Client: Here is my target, a YkuS family protein from Desulfotomaculum copahuensis, or possibly one domain of it: MTMKKIAVEDGLAAVRDLLLENGYQVTGPAGAGTADAIVVTGLDNNMMNRQDIASRAVVIEASGKTPREVLSRIQEIS

The starting binder is a nanobody, numbered sequentially rather than by an antibody scheme: DVQLQASGGGSVQAGGSLRLSCVASQNLDNFFELGWYRQVPGSQRERVALIVGGVTLYAGSVEGRFTISRDNAKNSIYLQMNNLKPEDSAVYYCRAKSSPSYWGQGTQVTVSS

This is the structural model for those sequences.
Amino acid sequence: MTMKKIAVEDGLAAVRDLLLENGYQVTGPAGAGTADAIVVTGLDNNMMNRQDIASRAVVIEASGKTPREVLSRIQEIS
Amino acid sequence: DVQLQASGGGSVQAGGSLRLSCVASQNLDNFFELGWYRQVPGSQRERVALIVGGVTLYAGSVEGRFTISRDNAKNSIYLQMNNLKPEDSAVYYCRAKSSPSYWGQGTQVTVSS
Repeated sequence: MTMKKIAVEDGLAAVRDLLLENGYQVTGPAGAGTADAIVVTGLDNNMMNRQDIASRAVVIEASGKTPREVLSRIQEIS
Repeated sequence: DVQLQASGGGSVQAGGSLRLSCVASQNLDNFFELGWYRQVPGSQRERVALIVGGVTLYAGSVEGRFTISRDNAKNSIYLQMNNLKPEDSAVYYCRAKSSPSYWGQGTQVTVSS
């Protein structure tokens, strides 16, 4: 499987730009439901990831990470 | 310009169920996060259940008891709350996050022993 489409939360322009430079398609909120990964901030460690009904996107918490670290995570799971 | 209207709160006995609803004035696909938060007086709002780009996430304290869902045709998000406990008593707020975030007005949930 090839990870192609990444949804990136507003305000993470450096992440978005780096992903675009590395050949990923980047979308805003309207495309998030069909994205392969979703990059967001503000999730805490106590939120449990429940993969209910047809969810196939990987959620990546960007807080505390550099754009390069976010890119590396996406490449690791591609 | 985005309005969220929360409803469905009320009083129930412990072990009971409630279903909260929140109607948005815009398409739900405009938002990266849709969710329910709750707050008791004197505390910060805490995350309860979120939909982030189609992925559902829950606080550990409600996992297995609460279910978040959405109906895009009605611009609505829901929180089904089962097996309610007194510690679930709070004002529940829906949220639609973009830039900026939008919040509903809150709906009170009270669970009696």

Where do they meet?

Consultant: Every structure and binding outcome here is a computed prediction, with no assay behind it. The site combines target strand residues A7, V8, I38, V40 and V59 with a loop running from T41 past D52. Binder F32, in CDR1, lies against target A7, V8, E9, G28, P29 and I38. In CDR2, binder V52 meets target V40, while binder L50 and L57 both touch target M47. Framework R47 hydrogen-bonds to the backbone of target G42, and CDR3's K97 forms a salt bridge with target E9.

Each design is compared with the reference, meaning the best so far. Substitutions are always in the binder.

Client: What happens with V52R?

Consultant: It is predicted to be severely damaging. The valine rests on target V40, whereas the arginine design yields no reliable pose. A long, charged side chain probably suits this nonpolar spot poorly. The starting design remains the reference.

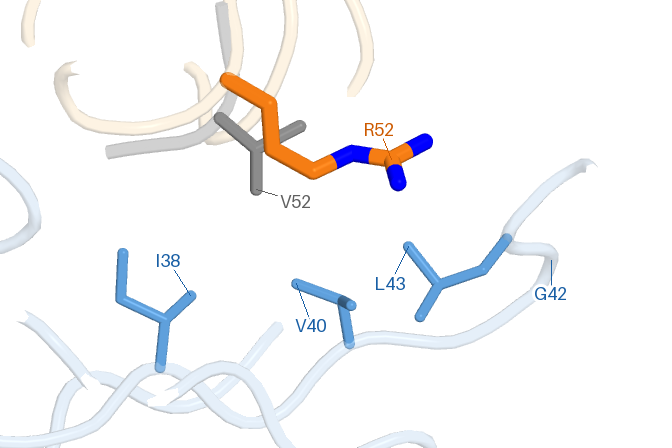
V52R near target I38, V40, G42 and L43, with the old side chain gray, the new one orange and target residues blue. Only one of the repeated predictions is pictured each time, with dashes for its possible hydrogen bonds; only those that persist from model to model count as bonds in the text.

Client: How does G54A fare?

Consultant: It is predicted to be tolerated, with essentially no change. This CDR2 glycine only grazes target S55, and alanine only grazes target G33 and I38. Binder V52 gains contact with target I38, but to no evident benefit, so the substitution is not kept.

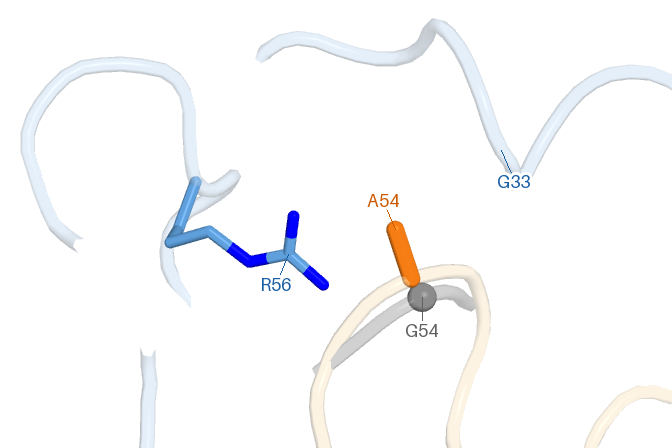
G54A with target G33 and R56.

Client: And T56K, also in CDR2?

Consultant: That is predicted to improve binding. Threonine's hydrogen bond to target D52 gives way to a bond between the two backbones. Target R50 also gains a backbone-to-backbone bond with binder Y58 and a salt bridge with framework E63. The lysine shows no salt bridge of its own, so the benefit may come from better alignment with the target loop. This becomes the reference.

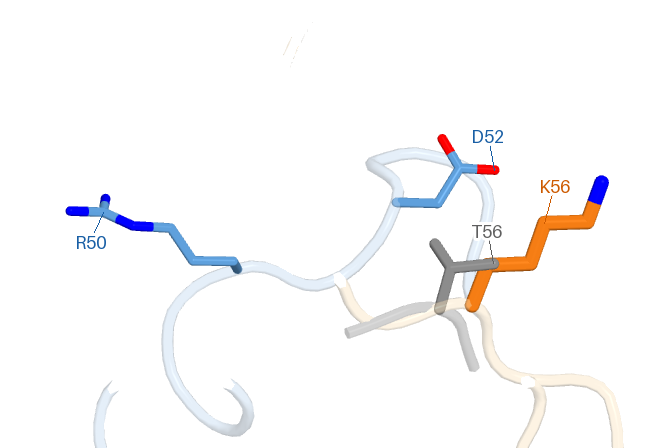
T56K with target R50 and D52.

Client: What about L50V?

Consultant: It is inferior to the reference by the score. Valine still touches target M47, as leucine does, but binder Y58 loses its backbone bond with target R50, and binder G60 loses one to target N46. The shorter side chain may support the loop less well. Leucine stays.

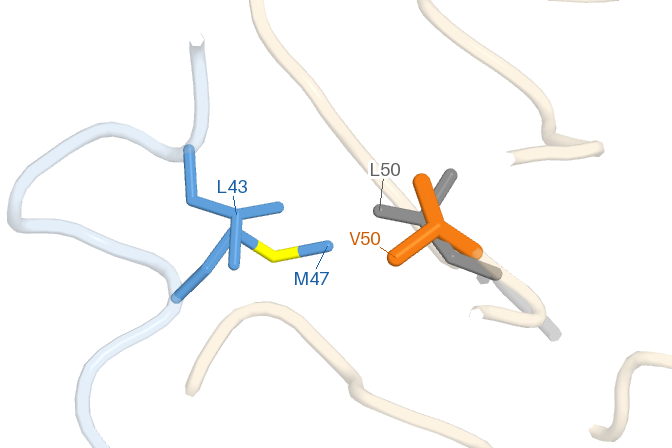
L50V with target L43 and M47.

Client: What does G53N do?

Consultant: Predicted binding is sharply diminished. The CDR2 glycine lightly brushes target A32, G33 and I38, and with asparagine the complex cannot be placed with confidence. Space may be short here, or the binder loop may need a backbone shape that glycine adopts most easily.

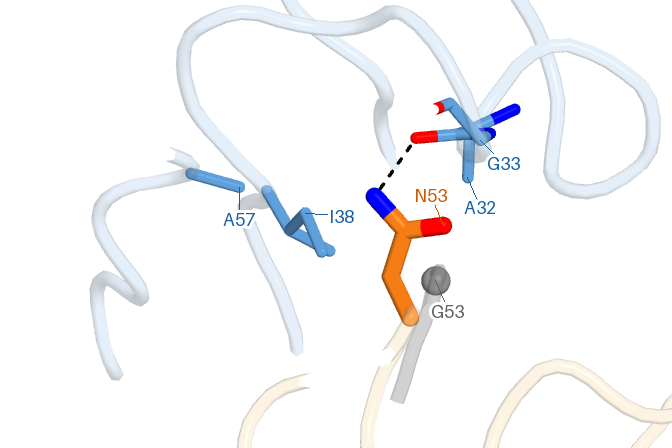
G53N with target A32, G33, I38 and A57.

Client: How does A59W compare?

Consultant: It is expected to hurt. Alanine, at the end of CDR2, sits just within reach of target N46, M47 and R50. Tryptophan gives no dependable pose, perhaps because its large ring crowds that loop.

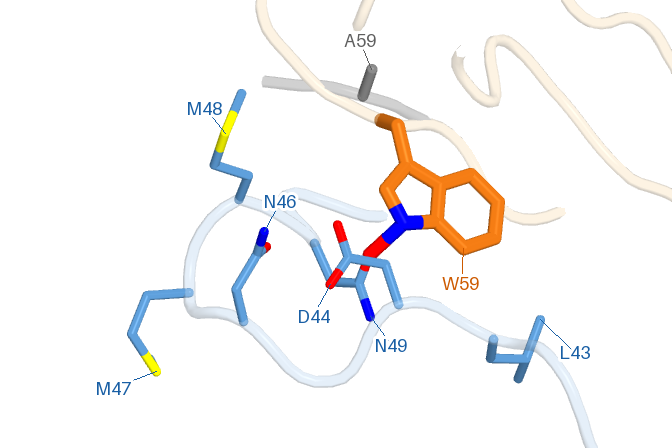
A59W with target L43, D44, N46, M47, M48 and N49.

Client: And L57R?

Consultant: This design is far inferior by the score. In the reference, the CDR2 leucine nestles against target L43, M47 and Q51; with arginine, no convincing arrangement emerges. Placing a charge among leucine and methionine side chains is a likely cost.

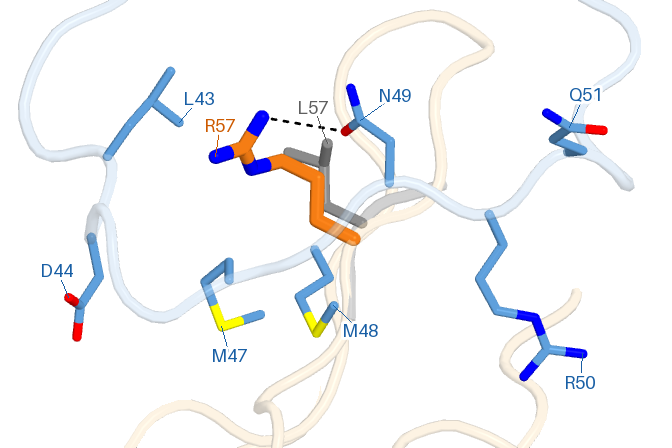
L57R with target L43, D44, M47, M48, N49, R50 and Q51.

Client: What is the prediction for V52D?

Consultant: It is expected to hurt badly. Valine's contact with target V40 is again replaced by an uncertain pose. Since a short acid fares as poorly as a long base, I infer that this spot prefers a nonpolar side chain to either charge.

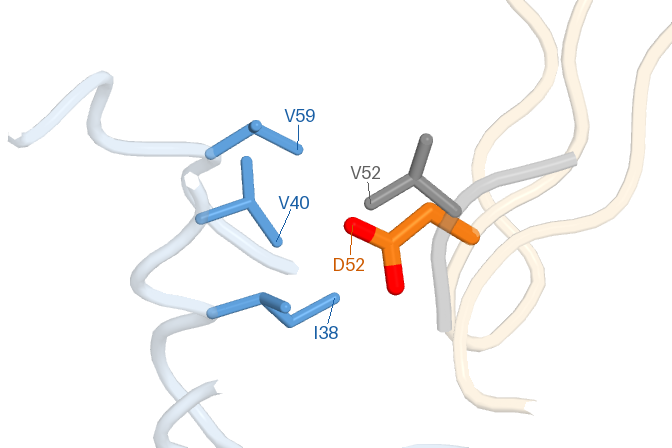
V52D laid onto the earlier design's pose, with target I38, V40 and V59.

Client: How about L50Y?

Consultant: Tyrosine is predicted to impair binding greatly. Leucine leans on target M47, while the tyrosine design has no trustworthy pose. Taken with the valine result, this suggests a fit that depends on size and shape, with leucine the closest match of the three.

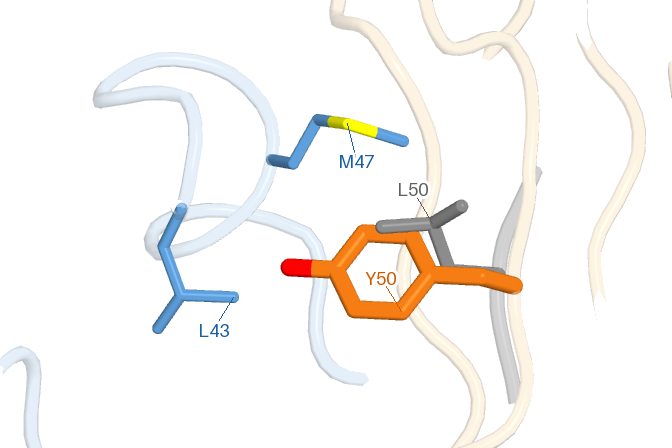
L50Y with target L43 and M47.

Client: What comes of G53I?

Consultant: It is predicted to diminish binding, though less than asparagine does. Isoleucine makes real contact with target A32 and I38, which glycine only skims. However, binder R47 loses a salt bridge with target D44, and binder V55 leaves target Q51 and S55. Added bulk seems to buy local packing at the expense of the wider fit, so glycine stays.

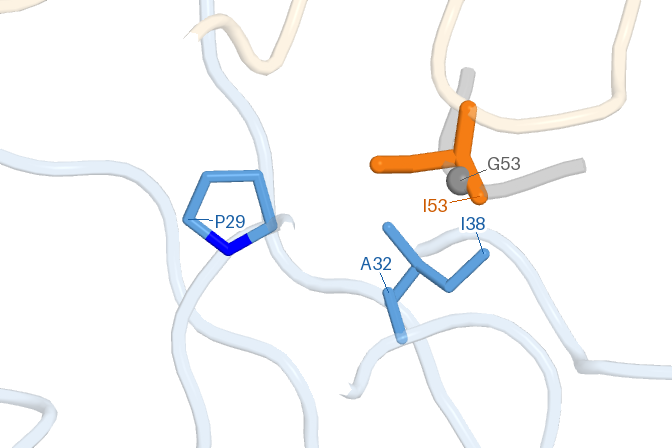
G53I with target P29, A32 and I38.

Client: What about F32M, in CDR1?

Consultant: That substitution is predicted to be advantageous. Methionine keeps phenylalanine's contacts with target A7, V8, P29 and I38 and gives up those with E9 and G28. Elsewhere, binder E63 gains packing against target R50. A flexible nonpolar chain may settle into this patch more easily than a rigid ring, though the contacts alone do not explain the gain. The reference now carries F32M+T56K.

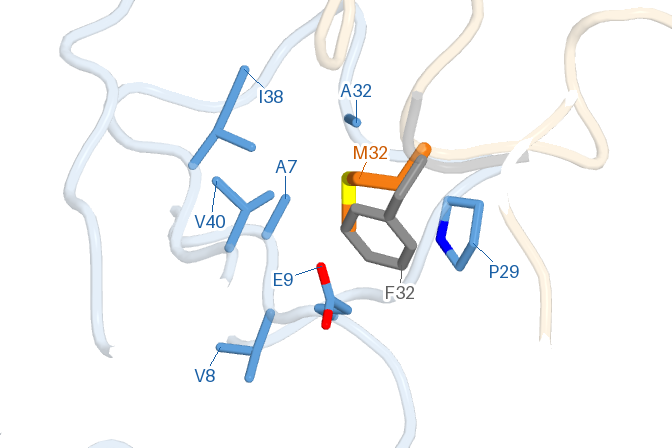
F32M with target A7, V8, E9, P29, A32, I38 and V40.

Client: How does L57H do?

Consultant: It is predicted to be very damaging. Leucine in this reference touches target L43 and Q51, and histidine leaves the pose unresolved. A polar ring appears to be a poor stand-in for an aliphatic side chain here.

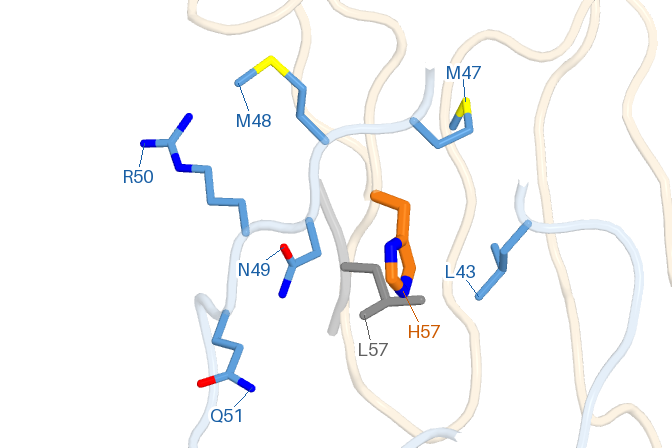
L57H with target L43, M47, M48, N49, R50 and Q51.

Client: And A59Y?

Consultant: By the score, it is much inferior. Where alanine hardly meets the loop, tyrosine hydrogen-bonds to the backbone of target L43 and lies against target M47 and M48. Binder M32, R47 and L57 also find new contacts. But binder R47 and L50 both lose target M47, and binder V55 loses target A57. As with tryptophan, a large ring probably disturbs the existing fit.

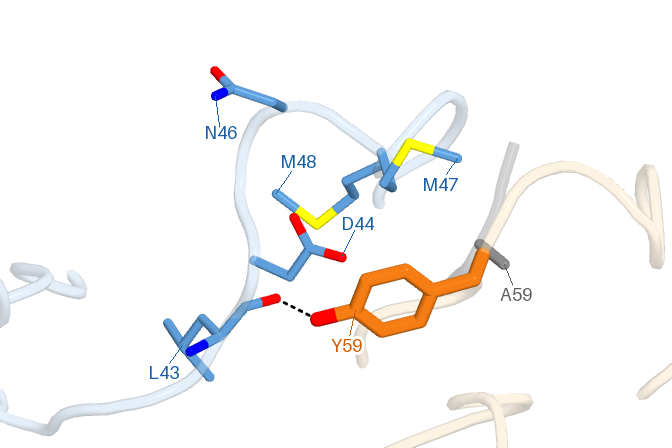
A59Y with target L43, D44, N46, M47 and M48.

Client: What does Y58R do?

Consultant: It is predicted to boost binding. This CDR2 tyrosine has a backbone-to-backbone bond with target R50. Arginine pairs with the backbone of target N49 instead, bonds to N49 again through its own backbone, and rests against target Q51. Binder K56 switches its backbone partner from target D52 to Q51 and packs against it. Binder L57 regains target M47, while binder V55 lets go of target S55 and A57.

The pairing thus shifts by one residue along the target loop, which may seat CDR2 better. Y58R joins the reference.

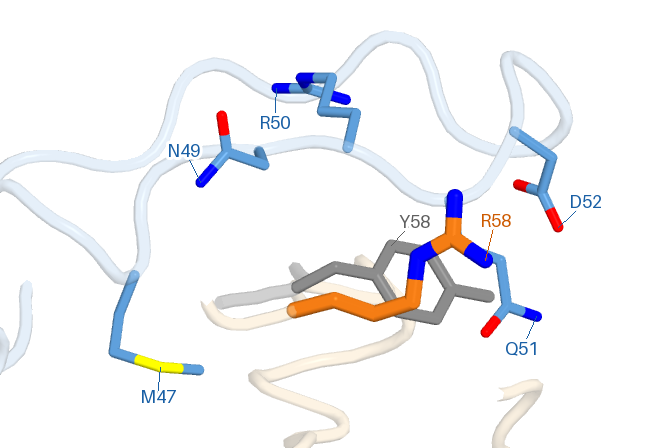
Y58R with target M47, N49, R50, Q51 and D52.

Client: How does L57F fare against that?

Consultant: Phenylalanine is expected to hurt. Leucine now touches target M47, M48 and R50; the ring keeps the latter two and adds target N49 and V59, but loses M47. Binder L50 moves from target M47 to M48, and binder R47 loses both M47 and its salt bridge with target D44. New contacts from binder V55 and E63 apparently do not compensate. Nonpolar character alone seems insufficient here.

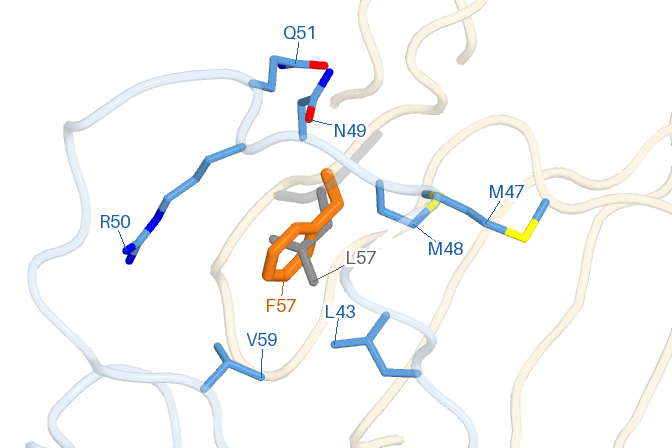
L57F with target L43, M47, M48, N49, R50, Q51 and V59.

Client: What about R58N?

Consultant: It is predicted to impair binding. Asparagine retains the backbone pairing with target N49 and the packing on target Q51, even adding a hydrogen bond to Q51. It lacks arginine's second bond to N49, which may matter, but such similar contacts do not fully account for the drop.

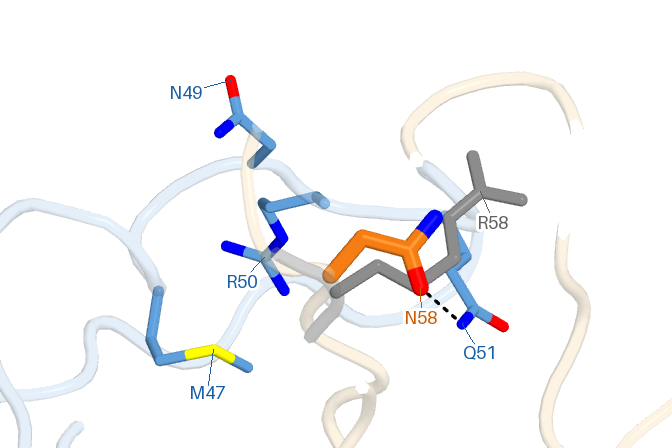
R58N with target M47, N49, R50 and Q51.

Client: And R58K?

Consultant: Lysine is inferior by the score. It keeps contact with target Q51 but neither of arginine's bonds to target N49. Binder L57 also loses target M47, binder G60 loses its backbone pairing with target N46, and binder E63 leaves target N49. Positive charge alone does not seem to reproduce arginine's effect, so arginine stays.

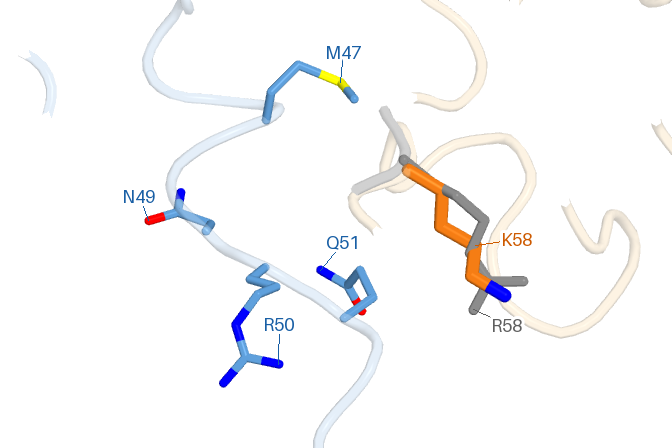
R58K with target M47, N49, R50 and Q51.

Client: What does L57R do on the current reference?

Consultant: Once more, it is predicted to diminish binding steeply. This time there is a pose to read: arginine touches target L43 and N49 in place of leucine's M47, M48 and R50. Binder M32 gains target E9 and V40, but the bridge from binder R47 to target D44 goes, as do binder L50's contact with target M47 and binder G60's pairing with target N46. Arginine here seems to unsettle the whole loop.

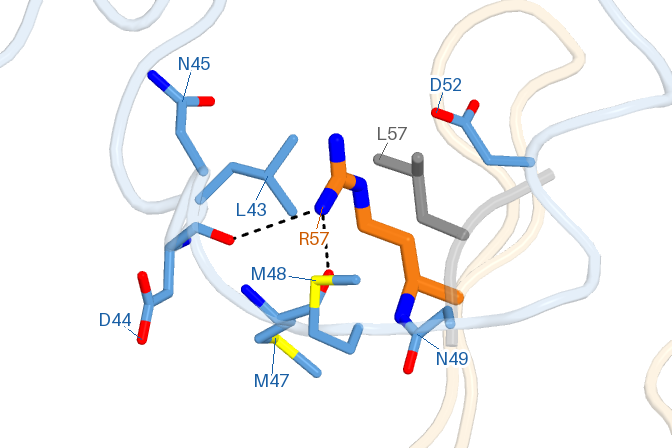
L57R with target L43, D44, N45, M47, M48, N49 and D52.

Client: How about K97E, in CDR3?

Consultant: It is predicted to be highly damaging. Lysine forms a salt bridge with target E9 and hydrogen-bonds to both the backbone and side chain of target T41. Glutamate gives no credible pose, plausibly because it sets one negative charge against another and cannot donate those hydrogen bonds. Lysine stays.

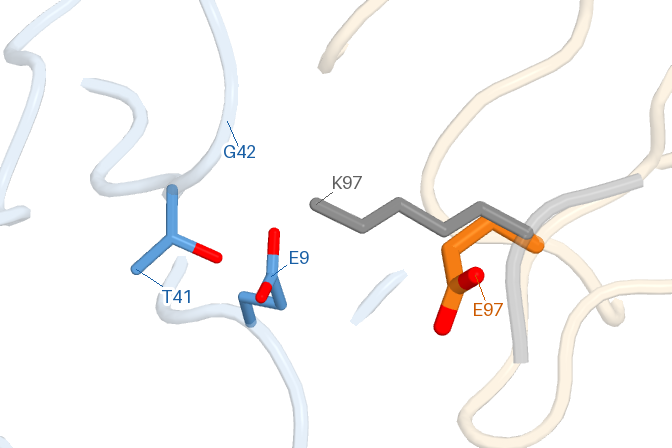
K97E laid onto the earlier design's pose, with target E9, T41 and G42.

Client: Which design is best overall?

Consultant: F32M+T56K+Y58R, which is far superior to the start by the score and has a confidently predicted interface. Its sequence is: DVQLQASGGGSVQAGGSLRLSCVASQNLDNFMELGWYRQVPGSQRERVALIVGGVKLRAGSVEGRFTISRDNAKNSIYLQMNNLKPEDSAVYYCRAKSSPSYWGQGTQVTVSS

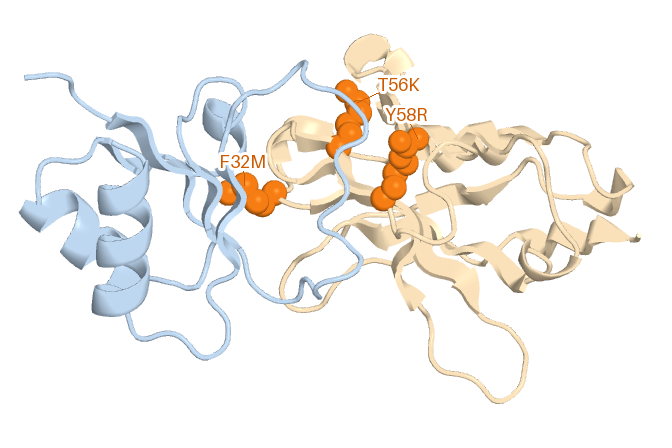
The whole final complex, with the target pale blue, the binder pale orange and side chains that differ from the start as orange spheres.

Client: So what does this target want from a binder?

Consultant: The predictions favor moderately sized nonpolar side chains on its hydrophobic surface: binder M32 against target A7, V8, P29 and I38, binder V52 against target V40, and leucines at binder positions 50 and 57 against target M47.

They also favor backbone pairing along the target loop, with binder K56, R58 and G60 meeting target Q51, N49 and N46, respectively. At position 58, arginine outranks tyrosine, asparagine and lysine. Binder K97 supplies a positive charge and hydrogen-bond donor for target E9 and T41. Binder R47 bridges to target D44, though no substitution tests it directly.

Binder positions 53 and 59 are best kept as glycine and alanine. The predictions argue against charge at 52, arginine or rings at 57, valine or tyrosine at 50, and an acid at 97. Be wary, too, of bulk that adds local contacts while costing those with target M47 or D44.